Student: The site includes an exposed leucine on a loop, with charged residues nearby. The target is a BTB domain-containing protein from Cucujiformia, possibly just one domain of it: MSGCDFPSVVELNIGGVLYTTSLKTLTSHPDSQLHAIFTGREPITQDAKGRYFLDRDGVLFRYVLDFLRDGTVVLPECFRERERLRREAEKYLLPGLVEAISSESRSRGPGSITVGVKNQIKN

The starting binder is a nanobody, numbered sequentially along its chain: QVQLVESGGGLVRTGGSLRLSCAASGSDVLIIAAKWYRQAPGLQREWIATIFLDDGVEYASSVEGRFTGSRENEETVYLYLNNLEPEDTAVYYCEVTLLNRPNTYWGQGTQVTVSS

Modelled complex:
């Protein structure tokens, strides 16, 4: 029997770091690992307090979540963890994020991801 | 164009083994994850394993210990089915996520039939 009903506001425990976000955000990318989990196609563990648990780097998860929310990511100046974040993006099956992290040049076109800019202006 | 081909299914007796193959072909293909699913007649499709780029593999509890996934190279993964039981009879599908492609790709499936 499959029929996992997730709440519309989801509490997560990612490697000990707590997040609260919407089910809509978590399922925003249909081909991602989080979509597979939060549509019930694949299992997920809960911690002792009922939060959905992923044994991954919780600090870097903020950037994964930003990407799910906005379709882009803005990294701090002198960001030193690109390779680690790339590995997280691969584990979450987010090739768009992998590409954004790997870009060596500044974007010039609409819809391009800008990396390393603190004050991204949305149009 | 990307094409994905599953193969290796067939008819086998209870306790037997098969090796399923999932191969992607096309320009600059790199599998970052390959997922195996199966679907028996009248049932919902069931996730059974995920093979990652770093050779990590996750299994559904229903097949853990009997099935083994491995990555042959950037374009090909295998699923070894051991100690097969009649309940393992299904069409087996592979879904791949590729680097620099936004969508996943599916094969047509390969039939596995386990006779008692």
């Amino acid at each position: 029997m499959s029929g996992c009903d997730f709440p519309s506001v989801v509490e997560l425990n990612i490697g000990g770091v707590l997040y609260t976000t919407s089910l809509k955000t978590l399922t925003s990318h249909p081909d991602s690992q989080l979509h597979a989990i939060f549509t019930g196609r694949e299992p997920i563990t809960q911690d002792a307090k009922g939060r959905y648990f992923l044994d991954r780097d919780g600090v870097l998860f903020r950037y994964v979540l930003d990407f799910l929310r906005d379709g882009t990511v803005v990294l701090p100046e002198c960001f030193r963890e690109r390779e680690r974040l790339r590995r997280e993006a691969e584990k979450y099956l987010l090739p768009g994020l992998v590409e954004a992290i790997s870009s060596e040049s500044r974007s010039r076109g609409p819809g391009s991801i800008t990396v390393g800019v603190k004050n991204q202006i949305k149009n | 164009q990307v094409q994905l081909v599953e193969s290796g299914g067939g008819l086998v007796r209870t306790g037997g083994s098969l090796r399923l193959s999932c191969a992607a072909s096309g320009s600059d293909v790199l599998i970052i994850a390959a997922k195996w699913y199966r679907q028996a007649p009248g049932l919902q499709r069931e996730w059974i394993a995920t093979i990652f780029l770093d050779d990590g593999v996750e299994y559904a509890s229903s097949v853990e210990g009997r099935f083994t996934g491995s990555r042959e190279n950037e374009e090909t993964v295998y699923l070894y089915l051991n100690n097969l039981e009649p309940e393992d009879t299904a069409v087996y599908y592979c879904e791949v996520t590729l680097l620099n492609r936004p969508n996943t790709y599916w094969g047509q499936g390969t039939q596995v039939t386990v006779s008692s």

How do they meet?

Tutor: That leucine, the target's Leu93, lies against the binder's Ala33. The binder's Lys35, Asp54 and Glu95 form salt bridges with the target's Glu42, Lys91 and Arg41, respectively, while CDR3 reaches the target's Asp31, Pro95 and Val98. Every structure and outcome here is computed, with no binding measurements behind it.

Student: What does I32L do in the binder's CDR1?

Tutor: Predicted binding is improved, and this variant becomes the working design. Ile32 only grazes the target's Glu90, whereas Leu32 packs against Glu90, Leu93 and Pro95. Leucine branches one carbon farther from the backbone, which probably puts its methyl groups within reach of this largely nonpolar patch.

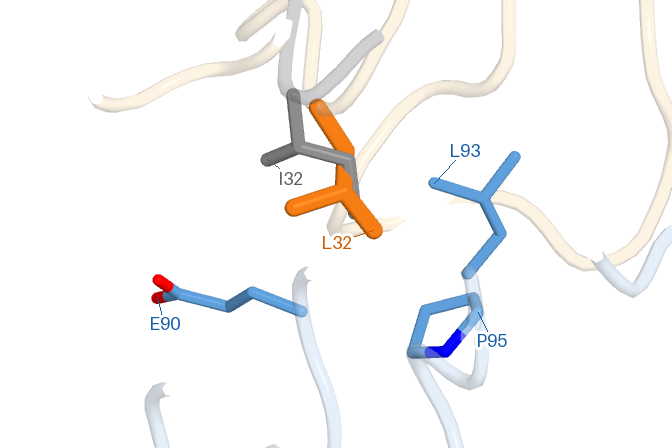
I32L beside the target's Glu90, Leu93 and Pro95, with the old side chain gray, the new one orange and target residues blue. Here and below, any dashes link polar atoms that lie close in one sampled model; the text counts only contacts that most of the models share.

Student: And T50H, in CDR2?

Tutor: It ranks far lower. Thr50 makes only slight contact with the target's Glu42, and with histidine there is no reliable docked structure. The ring may need more room than this position offers.

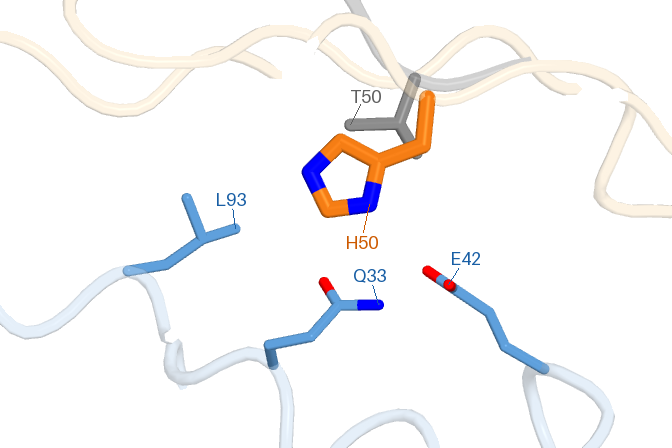
T50H laid onto the earlier pose, with the target's Gln33, Glu42 and Leu93.

Student: How does A33L fare, back in CDR1?

Tutor: By the score it is greatly inferior. Ala33 rests its single methyl group on the target's Leu93, while the leucine variant cannot be placed with confidence. Both side chains are hydrophobic, so size is the likely trouble: three extra carbons could hold the surfaces apart.

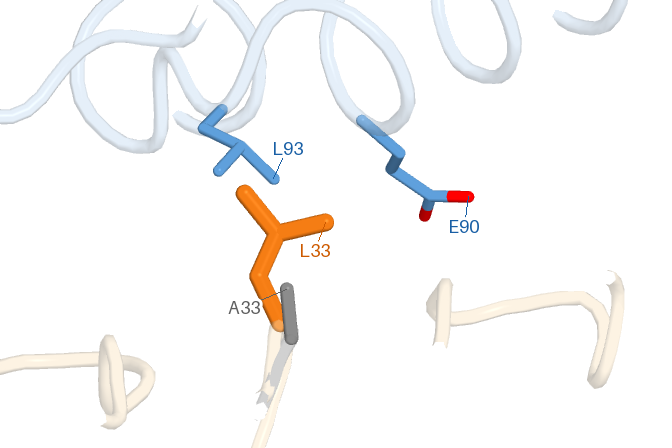
A33L superimposed on the earlier pose, near the target's Glu90 and Leu93.

Student: What about L99Y in CDR3?

Tutor: Predicted binding is reduced, so Leu99 stays. Leucine and tyrosine both pack against Val98 on a target helix, so the contacts do not explain the drop. A flat ring may fit there less comfortably than an aliphatic side chain.

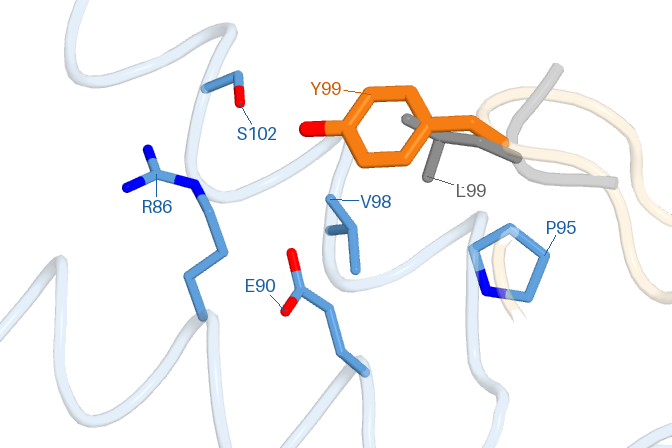
L99Y with the target's Arg86, Glu90, Pro95, Val98 and Ser102.

Student: What happens with F52N in CDR2?

Tutor: The variant ranks much lower. In the working design, Phe52 lies against the target's Lys91 and Leu93; with asparagine, the binder's placement becomes uncertain. A phenyl ring can cover both a leucine and the hydrocarbon stem of a lysine, which a small polar amide presumably cannot.

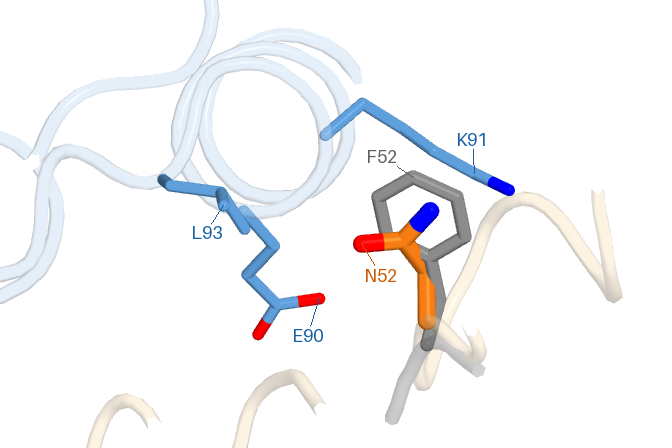
F52N overlaid on the earlier pose, with the target's Glu90, Lys91 and Leu93.

Student: How does L99I compare?

Tutor: Predicted binding is essentially unchanged, and the working design keeps leucine. Ile99 gives up the packing on the target's Val98 and just brushes Glu90 and Pro95, while the binder's Leu32 loses its contact with Pro95. Those losses cost little, suggesting that neither contact is essential.

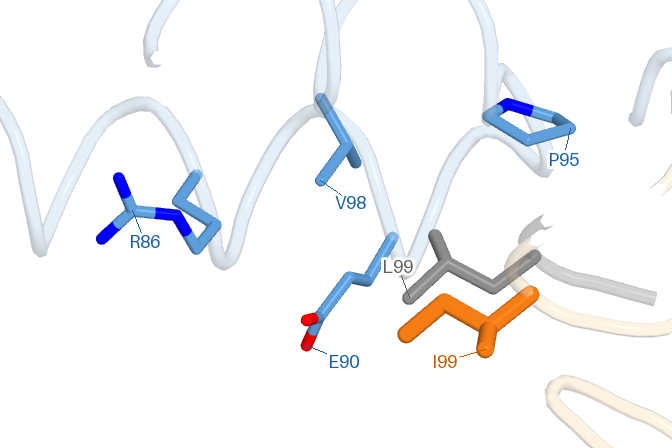
L99I among the target's Arg86, Glu90, Pro95 and Val98.

Student: And L99F at the same position?

Tutor: It is far inferior by the score. Phe99 packs on the target's Val98 as leucine does, and the binder's Thr104 even gains a hydrogen bond from its backbone to the target's Asp31. The contacts leave the decline unexplained, but both aromatic replacements fare poorly, pointing to ring shape or bulk.

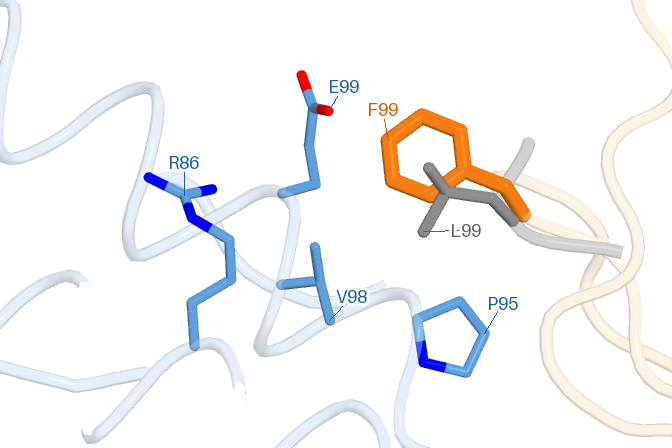
L99F with the target's Arg86, Pro95, Val98 and Glu99.

Student: What does T104P do, farther along CDR3?

Tutor: It ranks about level and is not adopted. Thr104 packs against the target's Asp31 and hydrogen-bonds to it, whereas proline has no donor and hardly reaches it. However, the binder's Glu95 also ceases to sit close to Asp31, so relief from repulsion between the two acids may offset the lost bond.

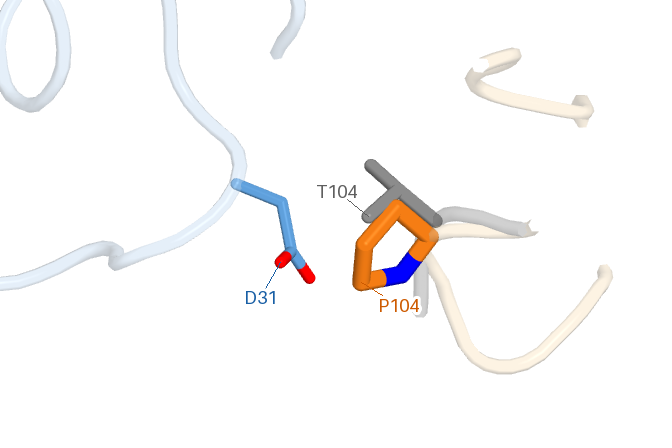
T104P next to the target's Asp31.

Student: What about L32V in CDR1?

Tutor: Predicted binding is sharply reduced. Leu32 spans the target's Glu90, Leu93 and Pro95, but the valine variant yields no trustworthy complex. Valine is shorter and, like the original isoleucine, branches right beside the backbone, so it probably falls short of that patch.

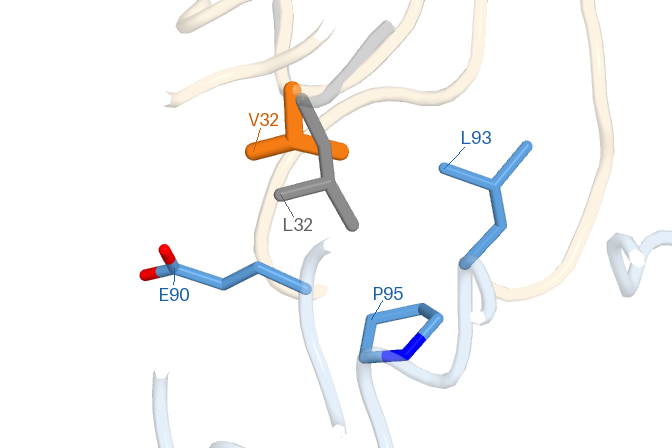
L32V laid onto the earlier pose, with the target's Glu90, Leu93 and Pro95.

Student: How does T104N fare?

Tutor: It is superior by the score, and joins Leu32 in the working design. Like threonine, Asn104 packs against the target's Asp31, but it hydrogen-bonds in two ways: through its own backbone to Asp31, and to the backbone of Asp31. A compact amide that can both donate and accept seems well matched to this polar loop.

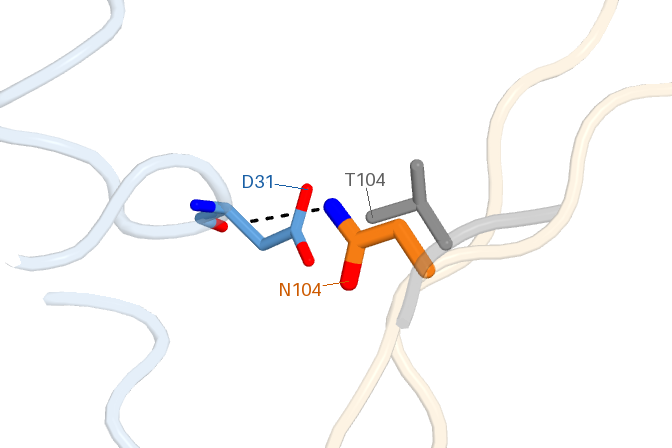
T104N beside the target's Asp31.

Student: What is the result of T50E in CDR2?

Tutor: It ranks far below the working design. Thr50 sits at the fringe of the target's Glu42, and glutamate leaves the binder without a dependable pose. Two neighboring acids could repel, though histidine's similar result suggests that size alone may be enough.

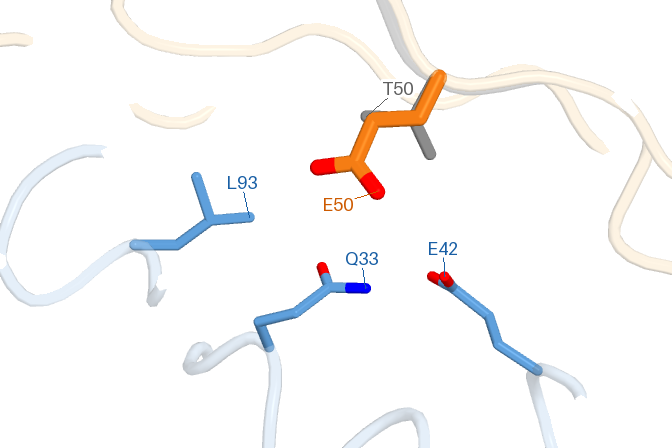
T50E superimposed on the earlier pose, near the target's Gln33, Glu42 and Leu93.

Student: And F52T, in the same loop?

Tutor: Predicted binding is greatly reduced. Phe52 covers the target's Lys91 and Leu93, and with threonine no convincing arrangement emerges. Its one methyl group is probably a poor replacement for a broad nonpolar ring.

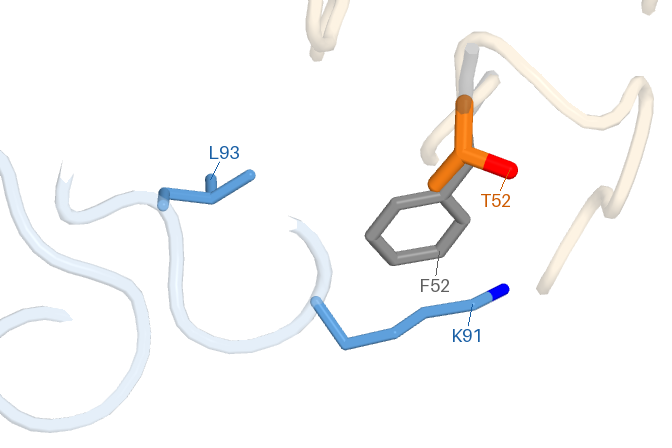
F52T overlaid on the earlier pose, with the target's Lys91 and Leu93.

Student: What does L32I do now that Asn104 is present?

Tutor: The reversal ranks lower, so Leu32 remains. Leucine here packs on the target's Glu90 and Leu93, while isoleucine merely skims Glu90, and the binder's Phe52 also loses contact with Leu93. Leucine thus leads its isomer in both backgrounds, perhaps partly because it helps seat the neighboring ring.

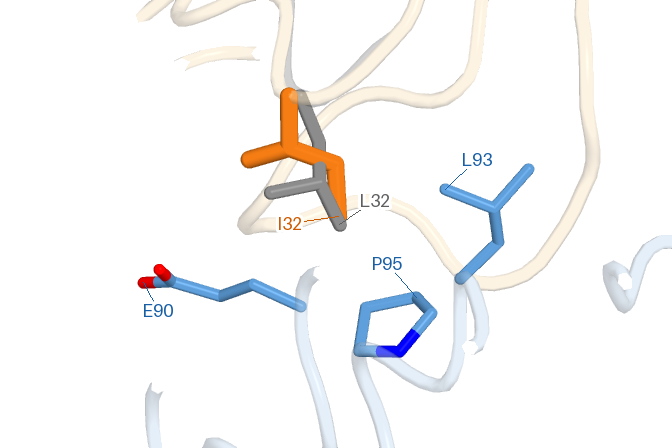
L32I with the target's Glu90, Leu93 and Pro95.

Student: How about L53F in CDR2?

Tutor: By the score, that variant is inferior. Leu53 scarcely meets the target's Glu90, whereas Phe53 packs against it. Added contact need not be favorable: an aromatic ring could screen the carboxylate from water without offering a good hydrogen bond in return.

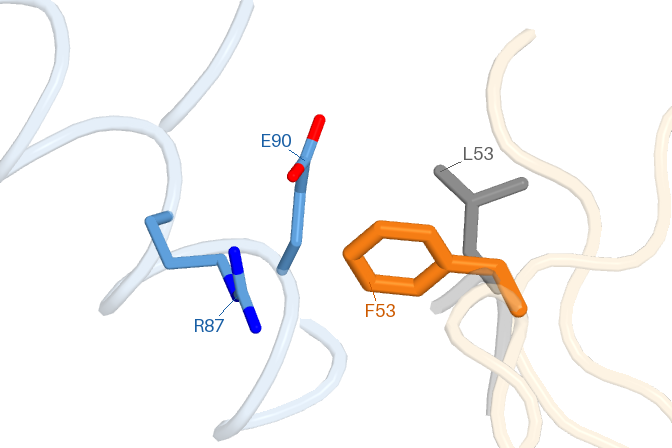
L53F near the target's Arg87 and Glu90.

Student: What happens with E95D in CDR3?

Tutor: Predicted binding is reduced. The binder's Glu95 forms a salt bridge with the target's Arg41, despite lying near the like-charged Asp31. Aspartate, one carbon shorter, escapes that closeness but only grazes Arg41, and the binder's Asn104 loses its hydrogen bond to the Asp31 backbone. The right charge apparently needs the right reach.

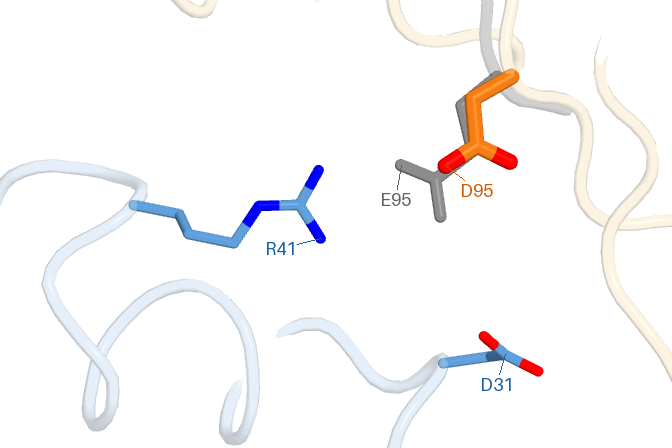
E95D with the target's Asp31 and Arg41.

Student: And T97D, also in CDR3?

Tutor: It ranks much lower. Thr97 packs on the target's Pro95, and the aspartate variant has no credible docked position. A carboxylate is costly to strip of water beside a nonpolar proline ring, which may account for the result.

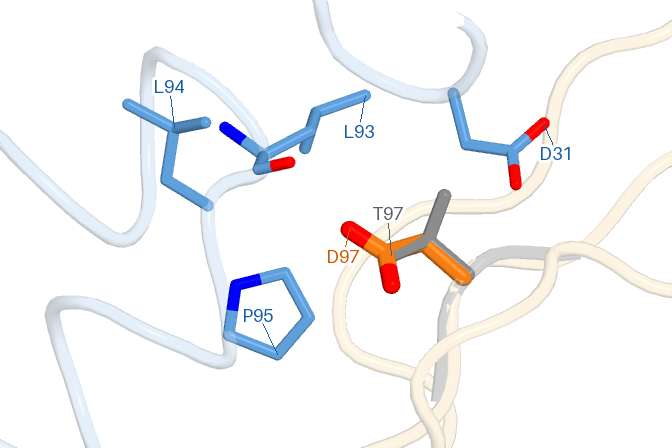
T97D laid onto the earlier pose, with the target's Asp31, Leu93, Leu94 and Pro95.

Student: How does F52E fare?

Tutor: It is inferior by a wide margin on the score. Phe52 packs on the target's Lys91 and Leu93, while glutamate gives no secure placement. An acid might in principle pair with the lysine, but the binder's Asp54 already does so. All three polar replacements suggest that this position needs a large nonpolar surface.

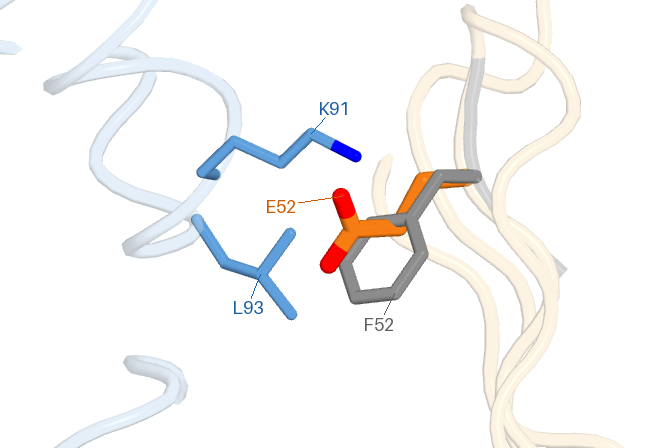
F52E superimposed on the earlier pose, beside the target's Lys91 and Leu93.

Student: What about N104Y in CDR3?

Tutor: The variant ranks lower, and Asn104 stays. Tyrosine still packs against the target's Asp31 but makes neither of asparagine's hydrogen bonds. The binder's Glu95 is no longer close to Asp31, as with proline, yet any relief seems too small to make up for losing both bonds.

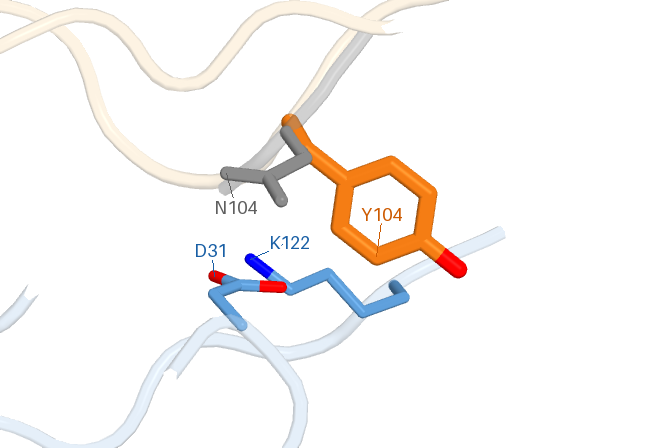
N104Y with the target's Asp31 and Lys122.

Student: And T50Y in CDR2?

Tutor: Predicted binding is heavily reduced. Thr50 lightly touches the target's Glu42, and with tyrosine the complex cannot be modelled confidently. Histidine, glutamate and tyrosine differ in chemistry but are all larger than threonine, so crowding is the simplest inference.

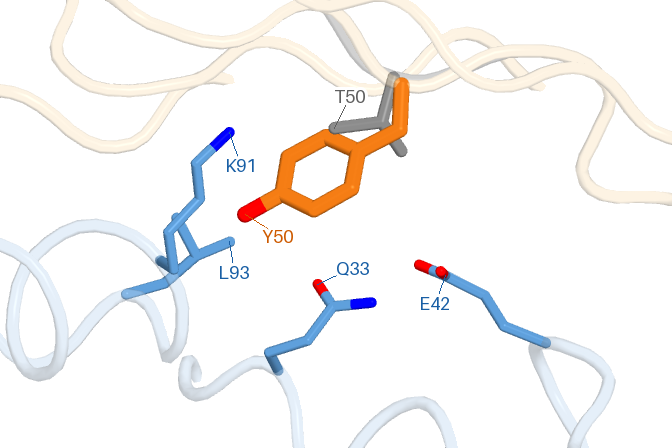
T50Y overlaid on the earlier pose, with the target's Gln33, Glu42, Lys91 and Leu93.

Student: Which design comes out best overall?

Tutor: The one carrying I32L and T104N. It ranks far higher than the start, and its predicted interface is moderately confident. Its sequence is: QVQLVESGGGLVRTGGSLRLSCAASGSDVLILAAKWYRQAPGLQREWIATIFLDDGVEYASSVEGRFTGSRENEETVYLYLNNLEPEDTAVYYCEVTLLNRPNNYWGQGTQVTVSS

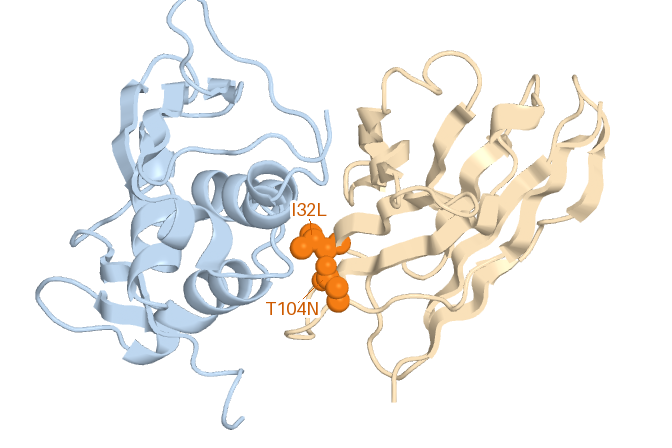
The whole final complex, with the target pale blue, the binder pale orange and the side chains that differ from the start as orange spheres.

Student: So what does this target want from a binder?

Tutor: The predictions favor closely fitted nonpolar packing around the target's Leu93, supplied by leucine at binder position 32, a small alanine at 33 and a phenyl ring at 52. Beside these, the binder's Thr97 meets the target's Pro95, and position 99, near Val98, suits leucine or isoleucine.

On the polar side, they favor asparagine at binder position 104 for hydrogen bonds with the target's Asp31, and glutamate at 95 for its reach to Arg41. The modelled interface also uses the binder's Lys35 against Gln33 and Glu42, Asp54 against Lys91, and framework residues Tyr37 against Arg41 and Trp47 against Glu42 and Pro43, although no variant tests those four.

In the binder, the predictions argue against extra bulk at 33 or 50, branching next to the backbone at 32, polar replacements at 52, aspartate at 95 or 97, and aromatic rings at 53, 99 or 104.